# Tuning a helical minibinder against a plant glutaredoxin domain

The target is a glutaredoxin domain-containing protein from Asteroideae, possibly just one domain of it.

Target sequence: MSNTKIDDSFSDQWQQWAALSFGYQTALRVKNMVFERPVVVFSKSSCILSHTVKSLFNDFGVNPTIYELDEIARGREIEQALSVLGCSTLPTVFIGGELVGGANEIMSLQLKSGLKPMLIRAGALWV

Starting minibinder, 67 residues: DSESDEEAIDELAMQEGQLLEIREEIREVREAGAPSESMERLLKRVERNLRRIRRAFRRFRRRRRQQ

Here is the predicted structure of the unmutated complex.
């Protein structure tokens, strides 16, 4: 499965992805979800790693917006859409509307002290 | 059913693998002599979630045997 990361061209890829009739409504929905709040996490209620990711954000005083894909309407479509965007694992984390990756990427950023600057840039954390 | 259980088991195995990878990364940083309070908290959370995953595996094994 491709693990190509989404970077500075994220909105261009949204347009390309949305060109397909199946993906347009789902792509628009995901775009709205990830830009509505500074930190957005897609998860499932069975996902144990989501507790770790939430706790890391909580250590900064940041409460991420978490969507449990097994509990929301058309959650499987969102999960499939995330896989096409290059993230095939849950939890999937967006900061400032940009895809950061899964739990390993978040935990590695914390070890490298890179997570706090991202949160500041997204307006989730104030210094 | 068993198809749903196989999906859940696969997800748990993937989560376990990810936690084992990050635990090793934390241990390498500790061995290099740069421990921090936030790193130790992360390690504790990783180890707690590994225990949760293993407990969840036991529950799926129990359900299969009762079928």
């Amino acid at each position: 499965m491709s693990n190509t990361k989404i970077d500075d061209s994220f909105s261009d890829q949204w347009q390309q992805w949305a060109a397909l009739s199946f993906g347009y409504q789902t792509a628009l929905r995901v775009k709205n979800m990830v830009f509505e709040r500074p930190v957005v996490v897609f998860s499932k209620s069975s996902c144990i790693l989501s507790h770790t990711v939430k706790s890391l954000f909580n250590d900064f005083g940041v409460n991420p917006t978490i969507y449990e894909l097994d509990e929301i309407a058309r959650g499987r479509e969102i999960e499939q859409a995330l896989s096409v965007l290059g993230c095939s694992t849950l939890p999937t984390v967006f900061i400032g509307g940009e895809l950061v990756g899964g739990a390993n990427e978040i935990m590695s950023l914390q070890l490298k002290s890179g997570l706090k600057p991202m949160l500041i840039r997204a307006g989730a954390l104030w210094v | 059913d068993s198809e749903s259980d196989e999906e859940a088991i696969d997800e748990l195995a993937m989560q376990e693998g990810q936690l084992l990878e990050i635990r090793e990364e934390i241990r390498e940083v500790r061995e290099a002599g740069a421990p921090s309070e936030s790193m130790e908290r992360l390690l504790k959370r990783v180890e707690r979630n590994l225990r949760r995953i293993r407990r969840a595996f036991r529950r799926f094994r129990r359900r299969r045997r009762q079928q």

The site is mostly helical. One stretch of the target supplies I48, L49, H51, T52, S55, L56 and D59, and another supplies N104, M107, S108, Q110 and L111, while loops add S46, C47 and T89. The binder meets this surface with two helices.

All structures and outcomes here are computed from models of the interface, not measured. Each step makes its mutations in the best binder so far, the incumbent, and is compared with it.

## Step 1: N49H/A56R

On binder helix 2, N49 rests against target I48 and hydrogen-bonds to target T52, while A56 has no consistent contact. With N49H/A56R, the binder is expected to bind less tightly. The variant cannot be placed reliably on the target, so contacts offer no explanation, and neither mutation can be singled out.

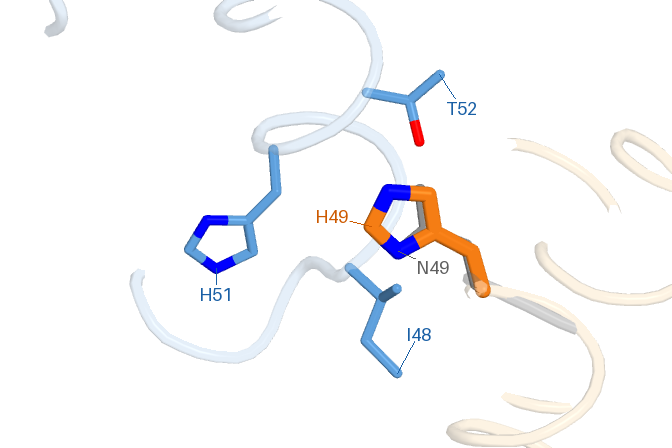
N49H beside target I48, H51 and T52, with the old side chain gray, the new one orange and target residues blue. Only one of the repeated predictions is pictured each time, with dashes for its possible hydrogen bonds; the description keeps to bonds found in a majority of the models.

## Step 2: E21S/E25L

On binder helix 1, E21 hydrogen-bonds to target N104, and E25 bonds to target S108 and touches L111. Of the incumbent and the E21S/E25L variant, the better predicted binder is the incumbent. Losing those hydrogen bonds may be the cost, but the modelled pose is too uncertain to tell.

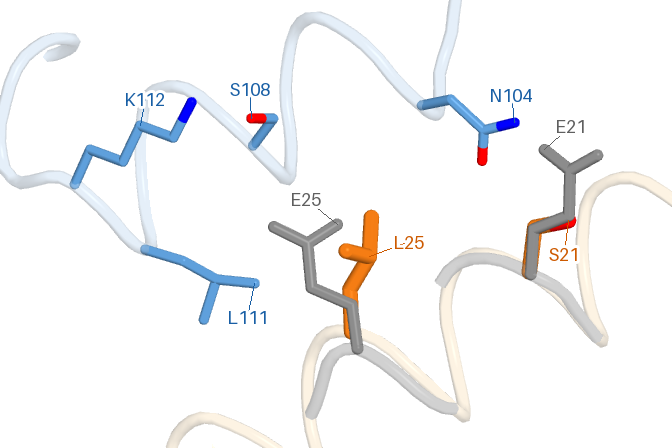
E21S and E25L near target N104, S108, L111 and K112.

## Step 3: E21Y/M39L

This pair replaces binder E21, the partner of target N104, and M39 on helix 2, which leans on target L111. The predicted call is reduced binding, so the starting design stays. No dependable pose emerges to show what the tyrosine or leucine does.

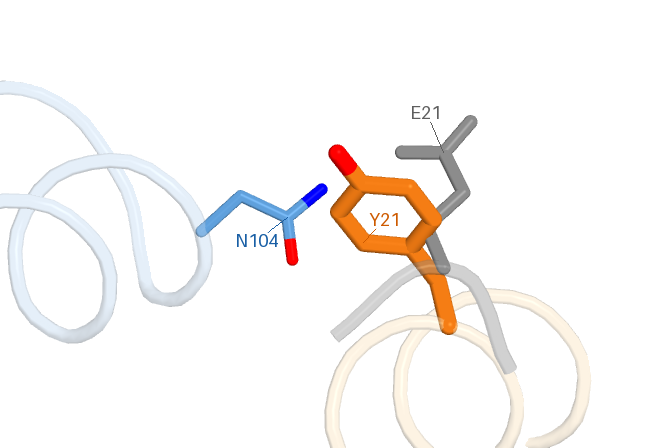
E21Y next to target N104.

## Step 4: I22M/R52M

Binder I22 on helix 1 sits against target M107, and binder R52 on helix 2 against target I48. If both become methionine, binding is likely to be comparable, and the incumbent is kept. Methionine could plausibly supply similar nonpolar contact, though the variant's placement is uncertain.

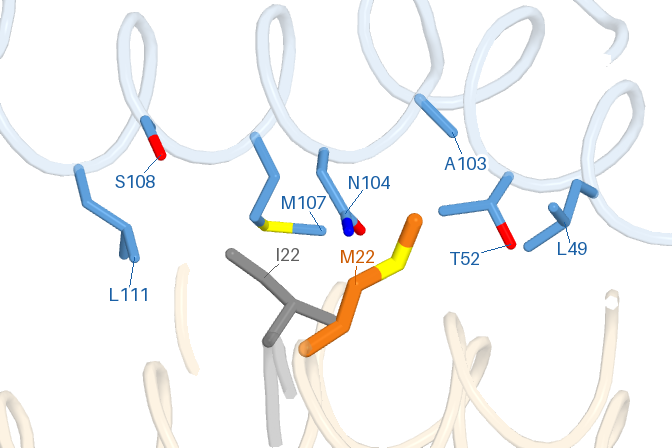
I22M among target L49, T52, A103, N104, M107, S108 and L111.

## Step 5: I22K/M39Q

Here polar side chains replace binder I22, which touches target M107, and binder M39, which touches target L111. With I22K/M39Q, the binder is expected to bind more tightly, and this becomes the incumbent.

K22 lies along target N104 and M107 and hydrogen-bonds to S108, whereas Q39 only grazes target L111. Binder Q18 loses its packing with target L49, and binder E21 its bond to target N104. Lysine seems to suit this mixed patch, offering a hydrocarbon stem for packing and an amine for polar partners, although the two mutations are not tested separately.

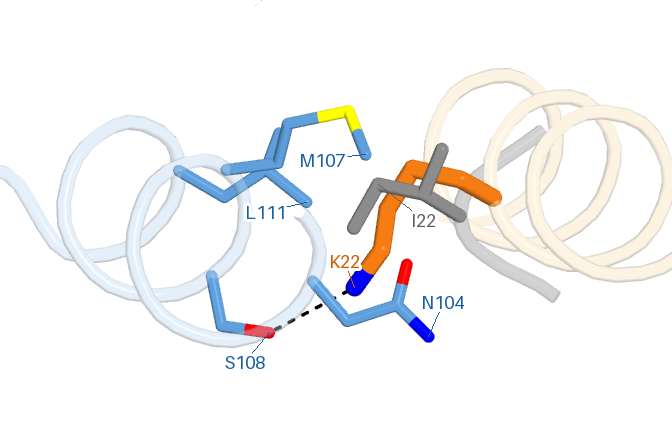
I22K with target N104, M107, S108 and L111.

## Step 6: K22P/N49H

Binder K22 spans target N104, M107 and S108, and binder N49 contacts target I48 and T52. Between the incumbent and the K22P/N49H variant, the prediction favors the incumbent. There is no trustworthy pose to inspect, but proline is a reasonable suspect: it lacks lysine's reach, as well as the backbone NH that a helix normally uses for hydrogen bonding.

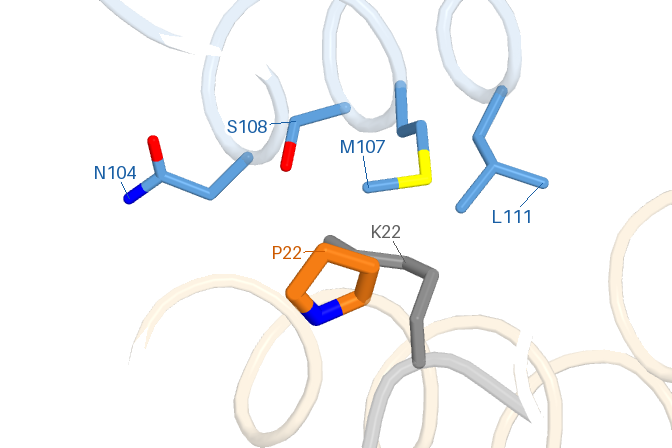
K22P facing target N104, M107, S108 and L111.

## Step 7: R45L

R45, on binder helix 2, touches target S55 and forms a salt bridge with target D59. The computed verdict on R45L is enhanced binding, and the mutation is carried forward.

L45 nestles against target T52, S55 and L56. Elsewhere, binder L19 picks up target M107 and binder K22 gains a hydrogen bond to target N104, while binder R41 loses its own bridge to target D59 and binder L42 leaves target M107. As a lone mutation, R45L earns the credit. Covering this partly nonpolar surface is probably worth more than the salt bridges, whose charges water can also satisfy.

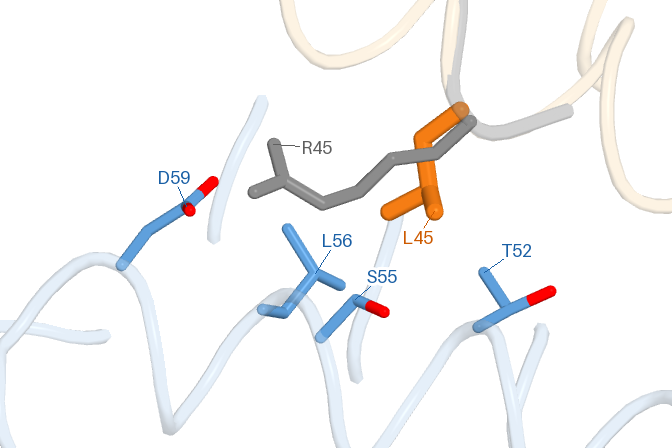
R45L alongside target T52, S55, L56 and D59.

## Step 8: Q18N

Q18, on binder helix 1, now only skims target L49, T89 and N104. If it is shortened to asparagine, binding is likely to be poorer. N18 does settle against target N104, but binder K22 loses its hydrogen bond to that residue. The shorter amide may disturb a more useful interaction next door.

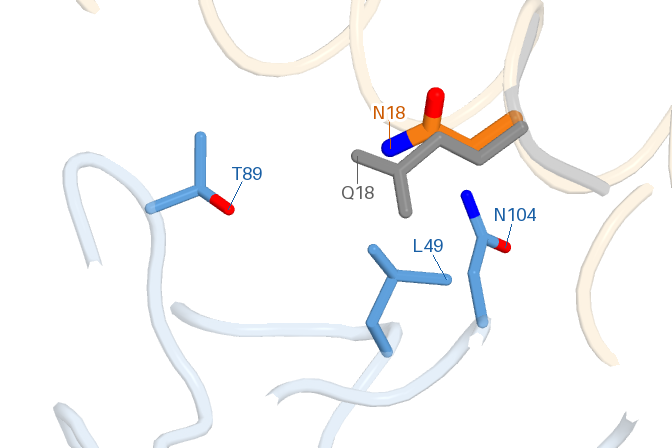
Q18N near target L49, T89 and N104.

## Step 9: Q15V/L45S

Q15, on binder helix 1, hydrogen-bonds to the backbone of target I48 and L49 and also lies against the latter. Binder L45 covers target T52, S55 and L56. With Q15V/L45S, the binder is expected to bind far less tightly.

V15 still touches target L49, but its side chain cannot hydrogen-bond, and S45 scarcely reaches target T52 and S55. Binder L42 replaces L19 against target M107, and binder R52 comes off target I48. Both mutations appear to remove something useful, so the blame cannot be divided.

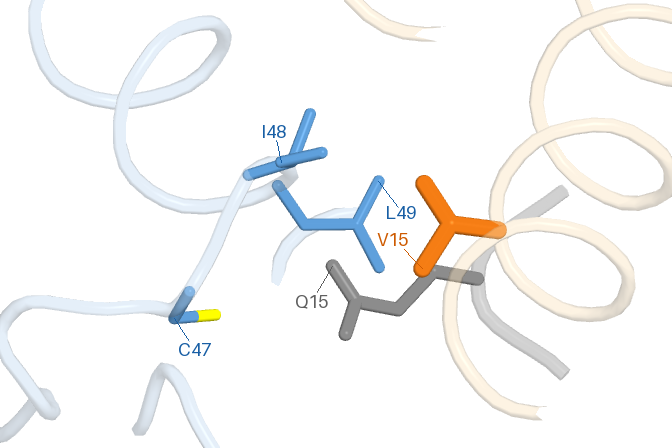
Q15V beside target C47, I48 and L49.

## Step 10: M14W/K22Y

On binder helix 1, M14 brushes target T89, while K22 bonds to target N104 and S108 and lies against M107. Of the incumbent and the M14W/K22Y variant, the incumbent is the better predicted binder by a wide margin. The rings may be too bulky here, and tyrosine cannot reproduce lysine's flexible, charged tip, but with the pose unresolved this is conjecture.

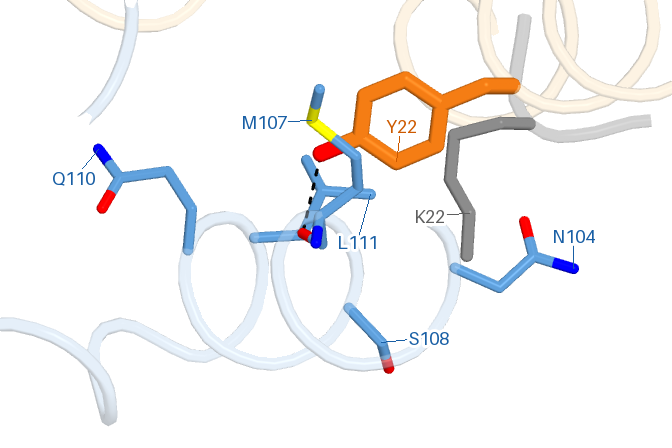
K22Y with target N104, M107, S108, Q110 and L111.

## Step 11: Q18V/N49H

Binder Q18 makes only glancing contact with target L49, T89 and N104. Binder N49 touches target I48 and T52, hydrogen-bonding to the latter. The predicted call on Q18V/N49H is enhanced binding, and both mutations join the incumbent.

V18 fits against target L49 and N104. H49 keeps the asparagine's contacts, hydrogen bond included, and adds target H51. Each seems to add packing without sacrificing a polar partner, though neither is isolated. N49H also appears in the losing pairs of steps 1 and 6, which shows why a pair's result should not be pinned on each member.

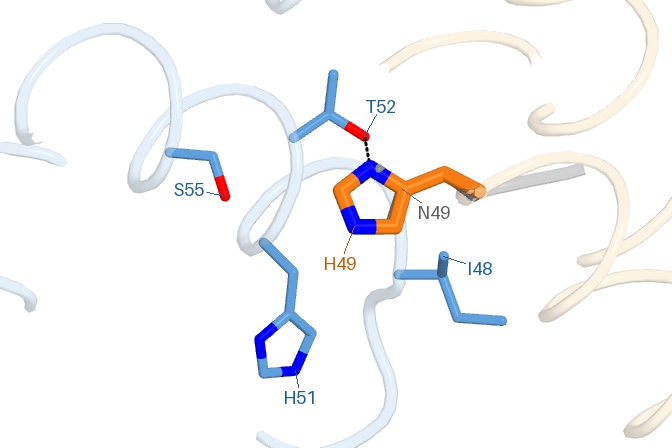
N49H among target I48, H51, T52 and S55.

## Step 12: V18W/I53L

Binder V18 contacts target L49 and N104, and I53 on binder helix 2 contacts target I48. If V18W/I53L is made, binding is likely to be much poorer. Tryptophan may overfill the space that valine occupies, but no reliable pose supports that idea, and the differently branched leucine could also contribute.

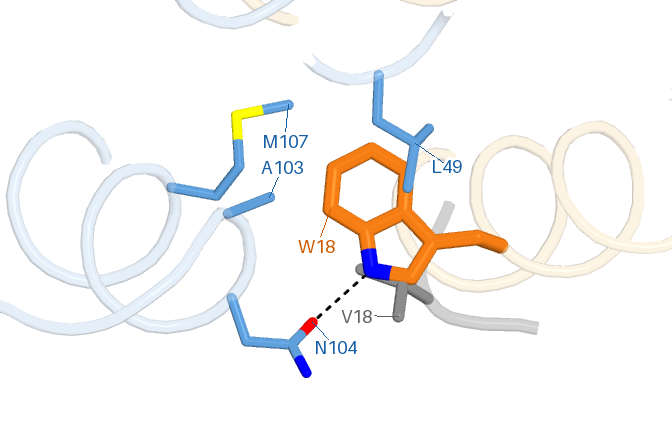
V18W next to target L49, A103, N104 and M107.

## Step 13: K22T/H49R

Binder K22 now bonds to target S108 and to both the side chain and backbone of target N104. Binder H49 touches target I48 and H51 and bonds to T52. With K22T/H49R, the binder is expected to bind much less tightly.

T22 retains only target M107. R49 still touches target I48 and H51, but bonds to S55 in place of T52. Threonine is presumably too short to reach lysine's partners, and arginine may overshoot histidine's.

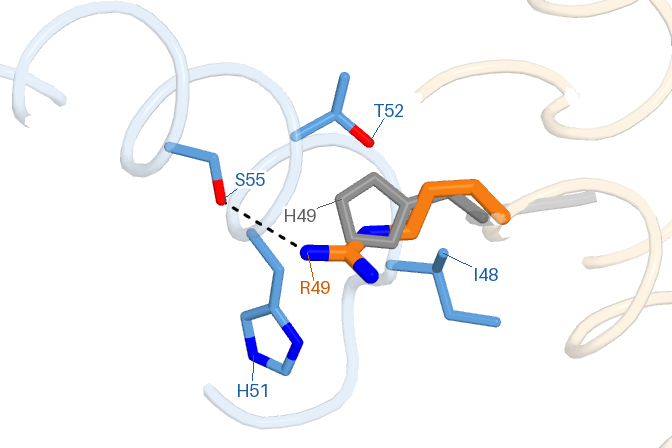
H49R beside target I48, H51, T52 and S55.

## Step 14: L45D/A56D

On binder helix 2, L45 lies over target T52, S55 and L56, and A56 just grazes target I48. Between the incumbent and the L45D/A56D variant, the prediction strongly favors the incumbent.

D45 hydrogen-bonds to target T52 but gives up leucine's packing, and D56 stays marginal. Binder R41 regains its salt bridge with target D59, while binder L19 and V29 lose target M107 and L111, respectively. As in steps 7 and 9, the pattern suggests that position 45 is best kept hydrophobic.

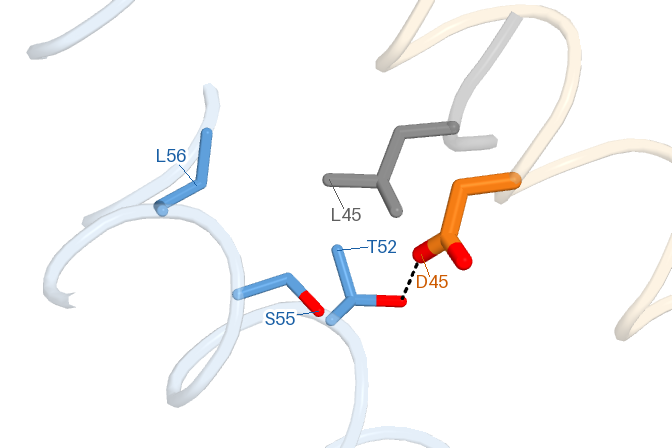
L45D facing target T52, S55 and L56.

## Step 15: V18L/I26L

On binder helix 1, V18 meets target L49 and N104, and I26 meets target L111. The computed verdict on V18L/I26L is reduced binding.

L18 keeps the same partners, but L26 hardly reaches target L111, and binder V29 and L42 lose it too. Binder Q39 gains a bond to that residue's backbone, and binder L42 picks up target Q110. Loosened packing around target L111 is a plausible cause, even though both mutations look conservative.

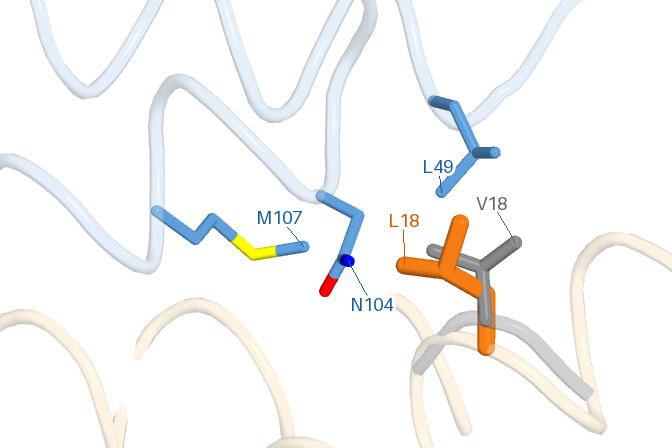
V18L near target L49, N104 and M107.

## Step 16: R41P/L42V

On binder helix 2, R41 lightly brushes target D59, and L42 sits against target L56 and L111. If R41P/L42V is made, binding is likely to be poorer.

P41 only skims target L56, D59 and Q110, and V42 contacts target M107, Q110 and L111 but no longer L56. Binder K22 shifts its packing from target N104 to L111, which binder V29 loses. Proline may distort the helix, and valine may be too short to bridge the patches that leucine does.

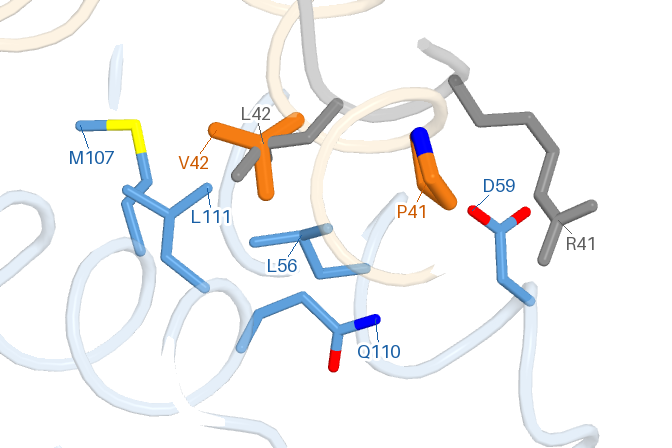
R41P and L42V with target L56, D59, M107, Q110 and L111.

## Step 17: Q66A

Q66, at the end of binder helix 2, makes no lasting contact with the target. With Q66A, the binder is expected to bind about as tightly, so the incumbent stays. Alanine finds no partner either, as one would expect away from the interface.

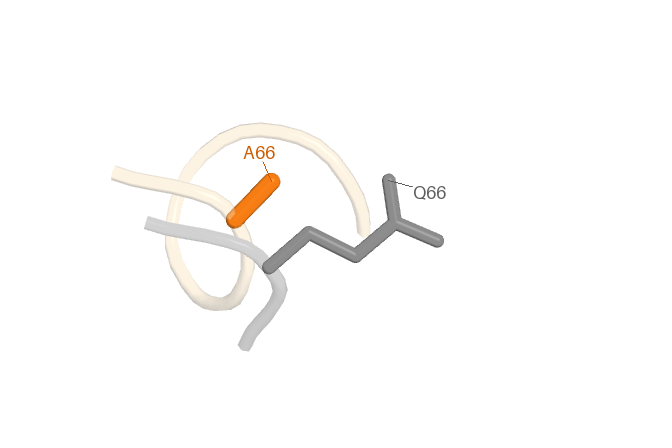
Q66A, with no target residue close enough to draw.

## The resulting design and what the target favors

The best design is the one from step 11, carrying Q18V/I22K/M39Q/R45L/N49H. It is predicted to bind far better than the start, with a confidently modelled interface.

Final sequence: DSESDEEAIDELAMQEGVLLEKREEIREVREAGAPSESQERLLKLVERHLRRIRRAFRRFRRRRRQQ

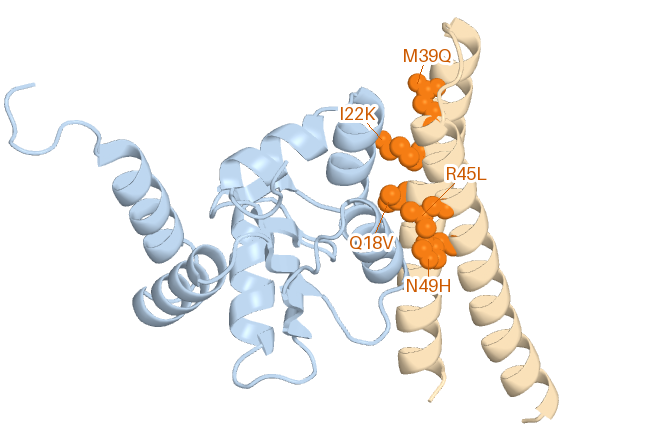
The final complex, with the target pale blue, the binder pale orange and side chains that differ from the start as orange spheres.

The predictions favor hydrophobic packing supported by well-placed hydrogen bonds. The clearest preference is leucine at binder position 45, over target T52, S55 and L56. Binder I26, V29 and L42 gather around target L111 along with binder E25, binder V18 and L19 cover target L49, and binder R52 and I53 rest on target I48.

For polar contacts, the favored binder residues are glutamine at 15 for the backbone of target I48 and L49, lysine at 22 for target N104 and S108, and histidine at 49 for target T52. These preferences, like that for compact valine at 18, rest on paired mutations and are less certain.

The predictions argue against polar or charged residues at binder position 45, large aromatics at 18 or 22, prolines within the contacting helices, and swaps that loosen the packing around target L111. Salt bridges to target D59 do not appear worth keeping at the expense of hydrophobic contact.